Engineer: A glutamate on one of the target's helices meets all three CDR loops of the starting nanobody. The target is a phosphopantetheine-binding protein from Nocardia, possibly just one domain of it.

Target: MTSSIEEQIGRIIAGLAPKADISIEPNSRLVEDLGFNSLILLELAIALEAEFSLPDLDPSAAAQIVTVADVIELTVGRLPAAESEPV

Starting nanobody: QVQLVESGGGLVQAGGSLRLACIASGRTDSLRVTAWFRQAPGKEREFVAAITLKFGNTYYGESVKGRFTISRDNAKNTVYLQMNRLKPEDTAVYFCAARSRVSRGRRRPELYDFWGQGTQVTVSS

A model of the two together, with the target as the first chain:
Amino acid sequence: MTSSIEEQIGRIIAGLAPKADISIEPNSRLVEDLGFNSLILLELAIALEAEFSLPDLDPSAAAQIVTVADVIELTVGRLPAAESEPV
Amino acid sequence: QVQLVESGGGLVQAGGSLRLACIASGRTDSLRVTAWFRQAPGKEREFVAAITLKFGNTYYGESVKGRFTISRDNAKNTVYLQMNRLKPEDTAVYFCAARSRVSRGRRRPELYDFWGQGTQVTVSS
């Protein structure tokens, strides 16, 4: 897999979003812009944990997630340093 | 639309400490990452440290890990670099840089949108 982690996260979000014709950008809001509900947010968390082998997510950080960029920042910050800094 | 101003540079003896500040002004609400780079005379610009602004993830260059600490105060739109156990090799102009994207490449200066003018740090032996 040569895709960036940001591209992989974007594809996971796009695959879960109810509105297929909406552009997904870093500042897109999961609920208000992409139509996520609480079930889809849980499915997103499960998909990210499975894809990136993430440890349990801190609930206080999860509560702060609003946008695609927030998901990227939180996910990238939980990766081992070698995986978070490809060159 | 974003201006970055560094402060806290100066002359210090080897083994000493300095704290740099990077103060952001303008349309700062979209900023996601702030980093410090440094450049010594005749050398290429070197990554020092970065912090993500919402969740506070930190990253350090190998030459400064364990000696430098990056932190943020979002209420003041300020990012700090605490530099301890300074060595003459740390002598450089230190630049603050910021970007709105969280993507990887935090060590790559070409991916930063906004830059300060730099502050001189000189460590004497």

With both chains numbered sequentially rather than by an antibody scheme, that glutamate is Glu73. What surrounds it?

Analyst: The binder's CDR1 and CDR2 cover the acidic patch it forms with the target's Asp70, while CDR3 reaches toward Glu6 and the C-terminal tail. Every structure and binding outcome here comes from a prediction model, not from measurement.

Engineer: With that start as the working design, what does R32I do in CDR1?

Analyst: It makes a poorer predicted binder. The binder's Arg32 forms salt bridges with the target's Asp70 and Glu73 and rests against Ala69. Isoleucine cannot pair with either acid, a likely cost, though the candidate has no reliable pose to inspect.

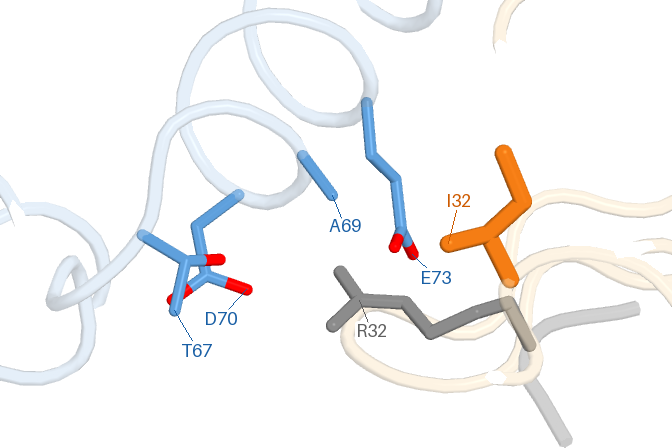
R32I near the target's Ala69, Asp70 and Glu73, with the old side chain gray, the new one orange and target residues blue. The close-ups each come from a single predicted structure, whose polar contacts are dashed; only those that persist from model to model count as bonds in the text.

Engineer: What about V102N, in CDR3?

Analyst: Predicted binding is reduced. The binder's Val102 sits against the target's Ile72 and Glu73. The asparagine's placement is uncertain, but a polar amide plausibly suits that contact less than a small hydrophobic group.

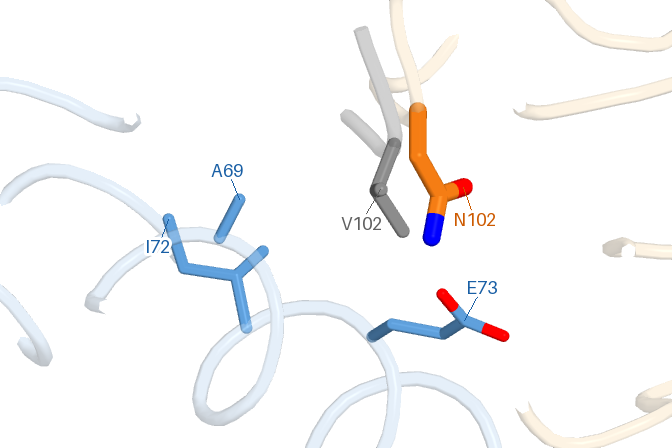
V102N beside the target's Ala69, Ile72 and Glu73.

Engineer: And Y59T together with V102Y?

Analyst: The pair is predicted to bind worse. In CDR2, Tyr59 only grazes the target's Val76, Gly77 and tail, while tyrosine at 102 puts a large ring where valine fits. Crowding is possible, but there is no dependable pose, and the two effects cannot be separated.

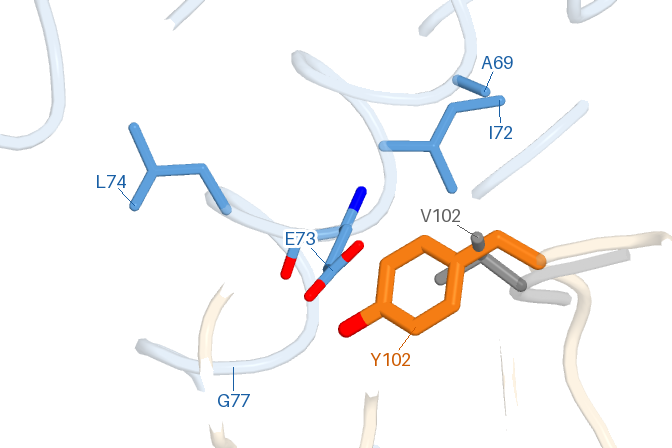
V102Y laid onto the earlier pose, near the target's Ile72 and Glu73.

Engineer: How do F55Y and S103H fare together?

Analyst: They are predicted to be harmful. Phe55, in CDR2, lies across the target's Ala61, Gln64, Asp70, Glu73 and Leu74, and Ser103, in CDR3, touches Glu6. Both side chains grow, and with the complex poorly defined, either could be responsible.

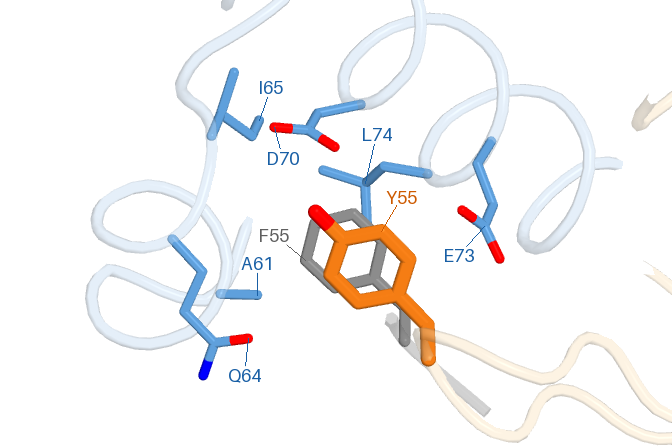
F55Y among the target's Ala61, Gln64, Asp70, Glu73 and Leu74.

Engineer: What happens with Y59F?

Analyst: Predicted binding is essentially unchanged. Phenylalanine still brushes the target's Gly77, although the other light contacts go, as does the one between the binder's Ser103 and Glu6. The hydroxyl seems to contribute little in this pose.

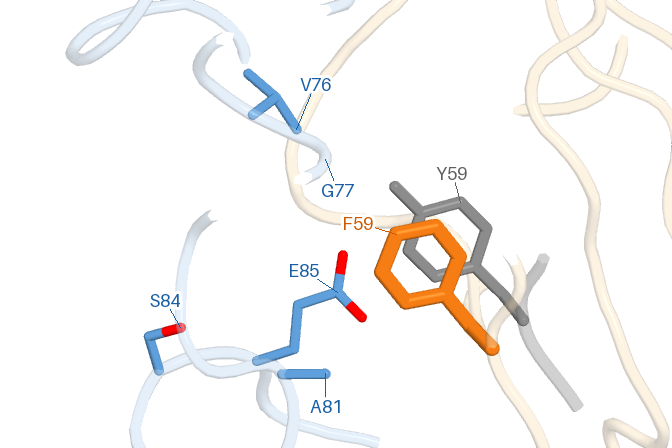
Y59F near the target's Val76, Gly77, Ser84 and Glu85.

Engineer: What does R32K do?

Analyst: The candidate is expected to be a weaker binder, and its pose is unresolved. Lysine keeps the charge, so the target's Asp70 and Glu73 may favor the reach and broad hydrogen-bonding head of arginine.

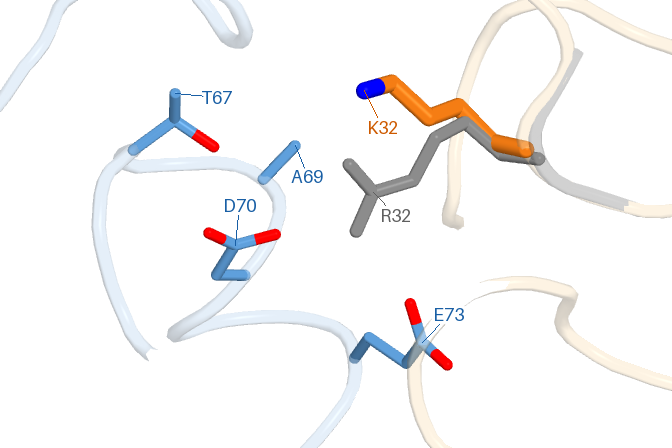
R32K facing the target's Asp70 and Glu73.

Engineer: And K54Q, in CDR2?

Analyst: This mutation is predicted to be harmful. The binder's Lys54 makes a salt bridge with the target's Asp70 and a hydrogen bond to the backbone of Gln64. No trustworthy pose emerges for glutamine, which can hydrogen-bond but lacks the charge that probably matters here.

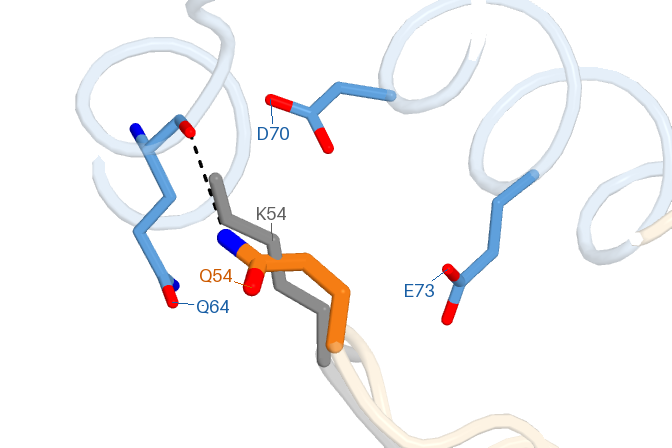
K54Q beside the target's Gln64, Asp70 and Glu73.

Engineer: What comes of F55E?

Analyst: A poorer predicted binder, with no settled pose. It removes the ring covering the target's Ala61 and Leu74 and brings a negative charge toward Asp70 and Glu73, which presumably repel it.

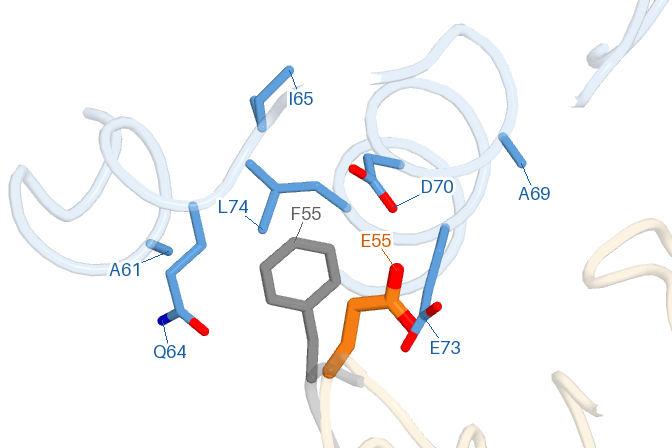
F55E laid onto the earlier pose, near the target's Ala61, Asp70, Glu73 and Leu74.

Engineer: How about N57D, also in CDR2?

Analyst: Predicted binding is greatly improved. Asparagine hydrogen-bonds to the backbone of the target's Glu73 and touches Gly77. Aspartate gives up that bond, stays against Gly77 and gains a salt bridge with Arg78, the likely source of the benefit. In CDR3, Val102 picks up the target's Val76, while Ser103 leaves Glu6 and Arg104 leaves Pro86. N57D enters the working design.

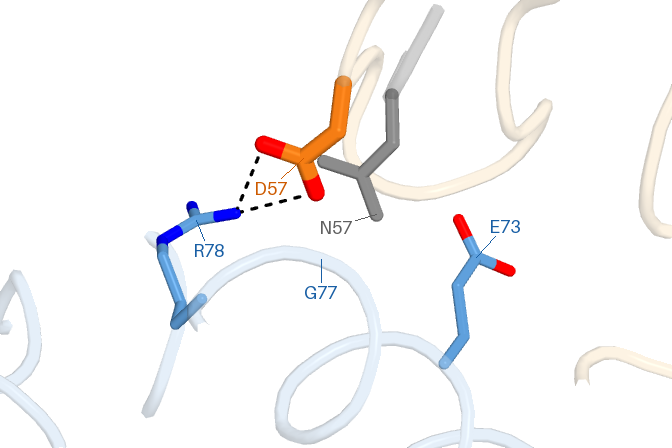
N57D with the target's Glu73, Gly77 and Arg78.

Engineer: On that background, what do K54Y and R101H do?

Analyst: They are predicted to bind far worse. The binder's Lys54 pairs with the target's Asp70, and Arg101, in CDR3, with Glu6. Both full positive charges are removed and the pose becomes uncertain, so this candidate cannot apportion the loss.

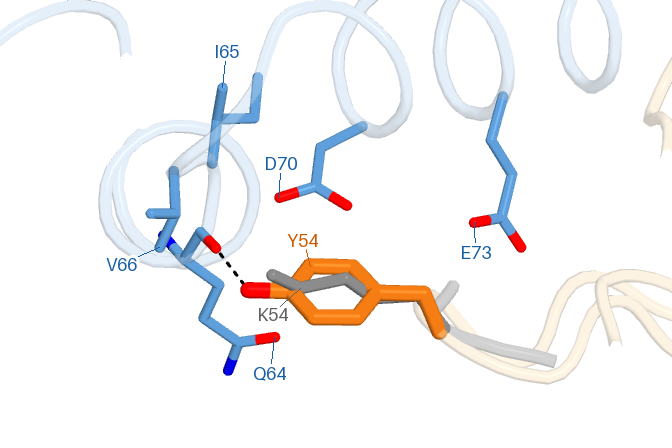
K54Y near the target's Gln64, Asp70 and Glu73.

Engineer: And S30D, in CDR1?

Analyst: It is predicted to be harmless, with no clear gain. Neither serine nor aspartate keeps a lasting contact with the target, and the working design retains serine.

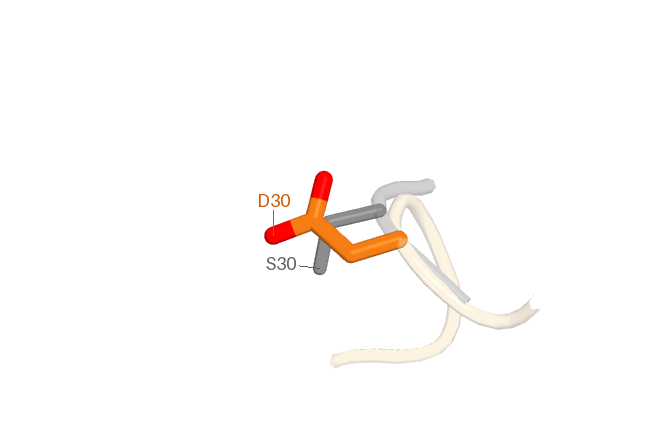
S30D, with no target residue close enough to draw.

Engineer: What does F55E do now that Asp57 is present?

Analyst: Predicted binding is sharply reduced, again without a credible pose. The new salt bridge apparently cannot make up for replacing the ring with an acid beside the target's Asp70 and Glu73.

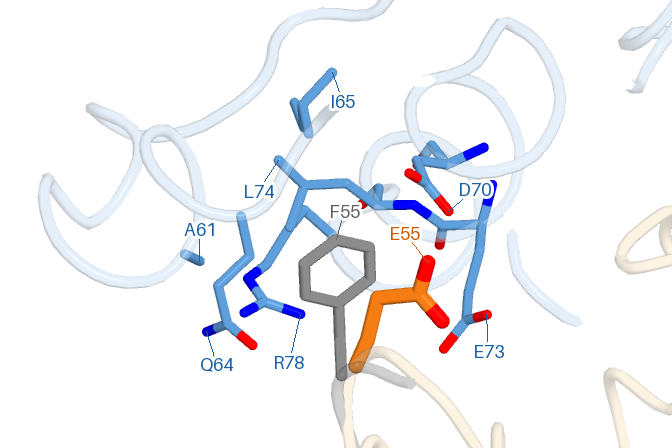
F55E laid onto the earlier pose, near the target's Asp70, Glu73, Leu74 and Arg78.

Engineer: And R32K in this setting?

Analyst: It is predicted to bind worse. Lysine keeps the salt bridge to the target's Glu73 but loses Asp70 and Ala69. The binder's Thr52 also lets go of Glu73, and Lys54 stops packing against Asp70, though Phe55 gains Ile65. Charge alone seems insufficient at position 32.

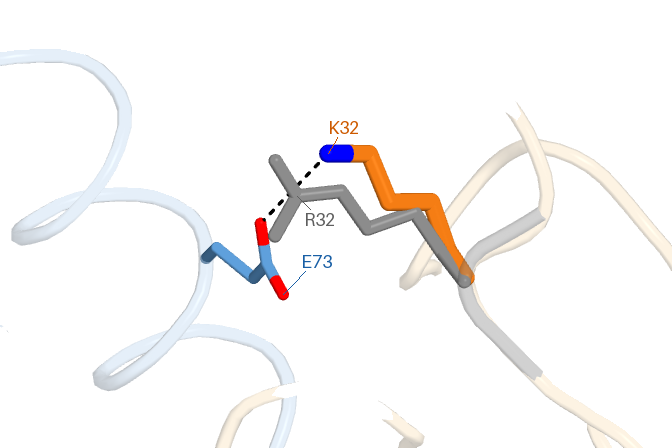
R32K beside the target's Glu73, with the old binder laid onto the new pose.

Engineer: What about G105D, in CDR3?

Analyst: That gives a better predicted binder, and it joins N57D in the working design. Glycine skims the target's Glu85 and Pro86, aspartate skims Ala82 and Ser84, and the binder's Tyr59 settles against Gly77. Such light contacts hardly explain the gain, though replacing glycine might steady the loop.

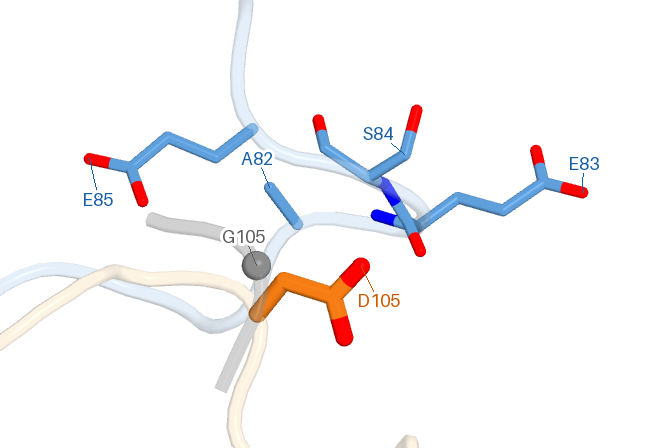
G105D near the target's Ala82, Glu83, Ser84 and Glu85.

Engineer: How does S30D fare alongside T34M?

Analyst: The candidate is expected to be a weaker binder. Neither CDR1 position holds a contact with the target before or after, yet the binder's Arg106 loses a hydrogen bond to the backbone of the target's Val76. The effect looks indirect, and S30D being neutral earlier does not prove T34M responsible.

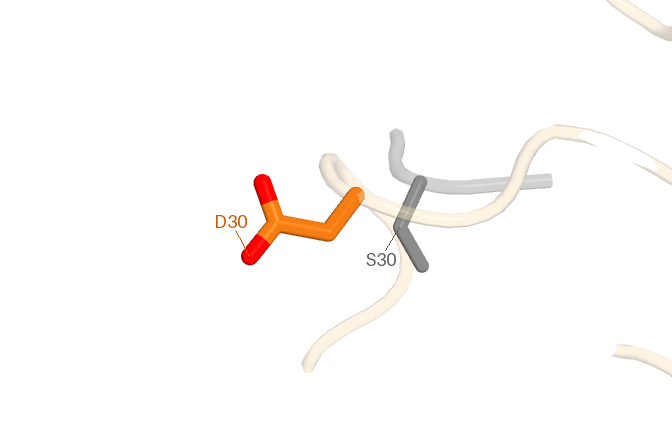
S30D, with no target residue near enough to show.

Engineer: What does K54Y do alone?

Analyst: It is predicted to be very harmful, even with Arg101 intact. The tyrosine has no dependable placement, and like glutamine it cannot reproduce the salt bridge to the target's Asp70. Both results point to a need for positive charge here.

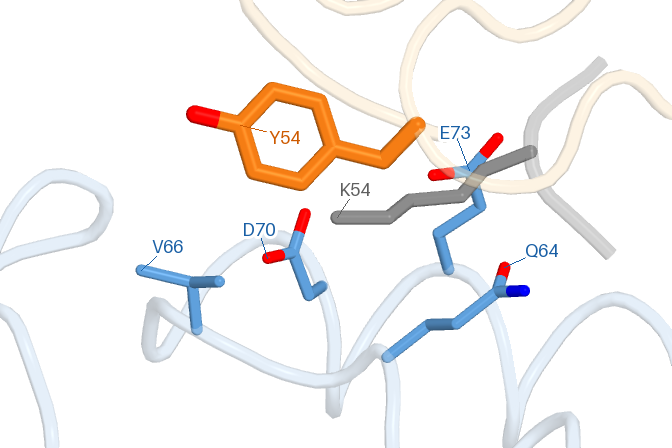
K54Y beside the target's Gln64, Val66, Asp70 and Glu73.

Engineer: And R99Y, at the base of CDR3?

Analyst: It makes a much poorer predicted binder. Neither side chain stays in contact with the target, but the binder's Thr52 and the backbone of Lys54 lose their hydrogen bonds to Glu73. Added packing of Phe55 on the target's Gln64 and Val102 on Ile72 does not compensate. Arg99 may support the shape of the loops.

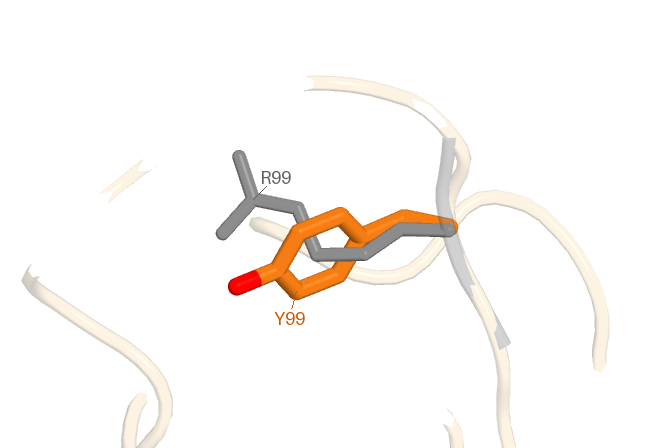
R99Y with the old binder laid onto the new pose and no target residue in range.

Engineer: What happens with F55Y and S103L?

Analyst: Together they are predicted to bind much worse. Tyrosine keeps most of the ring's contacts, trades the target's Ile65 for Gln64 and hydrogen-bonds to the backbone of Ala61, while leucine only brushes Glu6 and Val76. Meanwhile the binder's Arg32 loses packing on Glu73, Asp57 loses packing on Arg78, and Tyr59 loses a hydrogen bond to the Gly77 backbone. Those losses may outweigh the new bond, but neither mutation is isolated.

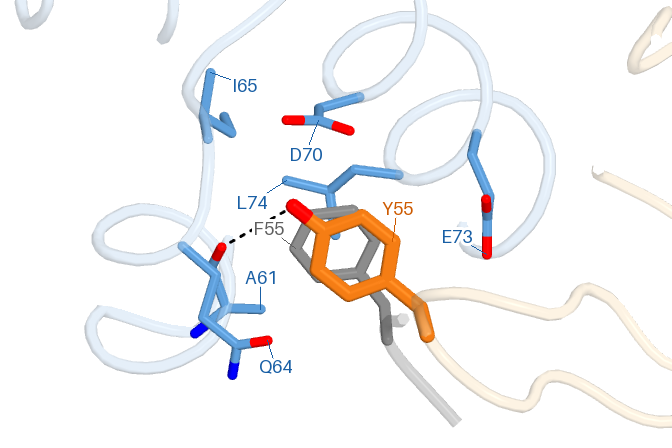
F55Y against the target's Ala61, Gln64, Ile65, Glu73 and Leu74.

Engineer: And T34M with R107Y?

Analyst: Predicted binding is improved, and both are kept. Met34 stays clear of the target. In CDR3, Tyr107 packs against the target's Ala81, where arginine has no steady partner. The binder's Asp105 gains a backbone-to-backbone hydrogen bond with Ala82 and contact with Glu83, and the Lys54 backbone bonds to Gln64. Arg32 gives up its Asp70 salt bridge and its packing on Ala69 and Glu73. A closer hold on the tail may explain the gain, but the credit belongs to the pair.

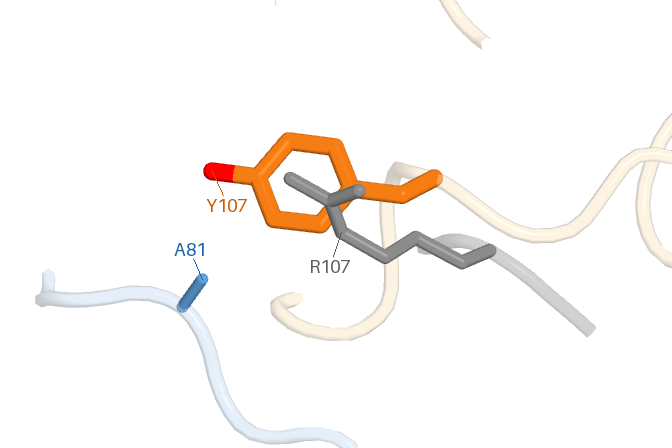
R107Y beside the target's Ala81.

Engineer: Which design comes out best overall?

Analyst: This one, carrying T34M, N57D, G105D and R107Y. It is expected to be a far stronger binder than the start, and its interface is modelled with confidence.

Final nanobody: QVQLVESGGGLVQAGGSLRLACIASGRTDSLRVMAWFRQAPGKEREFVAAITLKFGDTYYGESVKGRFTISRDNAKNTVYLQMNRLKPEDTAVYFCAARSRVSRDRYRPELYDFWGQGTQVTVSS

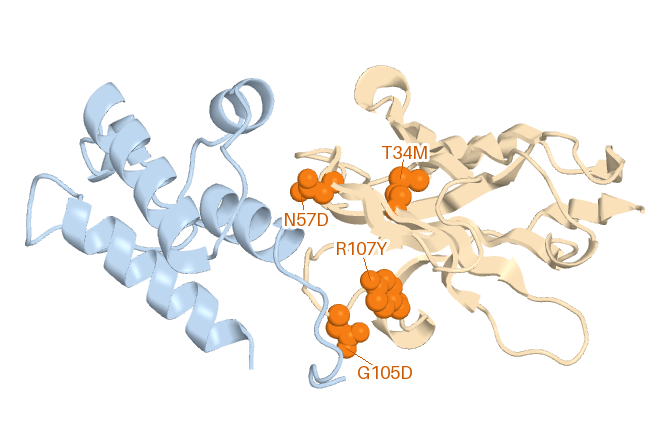
The final complex, with the target pale blue, the binder pale orange and side chains that differ from the start as orange spheres.

Engineer: So what does this target want from a binder?

Analyst: The predictions favor charges matched to each part of the helical face: the binder's Arg32 for Glu73, Lys54 for Asp70, and Asp57 for Arg78. Between them, Phe55 supplies a nonpolar ring over the target's Ala61, Ile65 and Leu74, and the small hydrophobic Val102 lies against Glu73 and Val76.

They also favor a CDR3 that follows the target's tail. The binder's Arg104, Asp105 and Arg106 hydrogen-bond to its backbone, Arg101 pairs with Glu85, and Tyr107 covers Ala81, though most of these contacts are not tested singly.

The changes to avoid are lysine or isoleucine at 32, an uncharged residue at 54, an acid at 55 and asparagine at 102. Tyrosine at 55 is doubtful, having appeared only in pairs with reduced predicted binding. The predictions also favor keeping Arg99, even though it makes no steady contact with the target.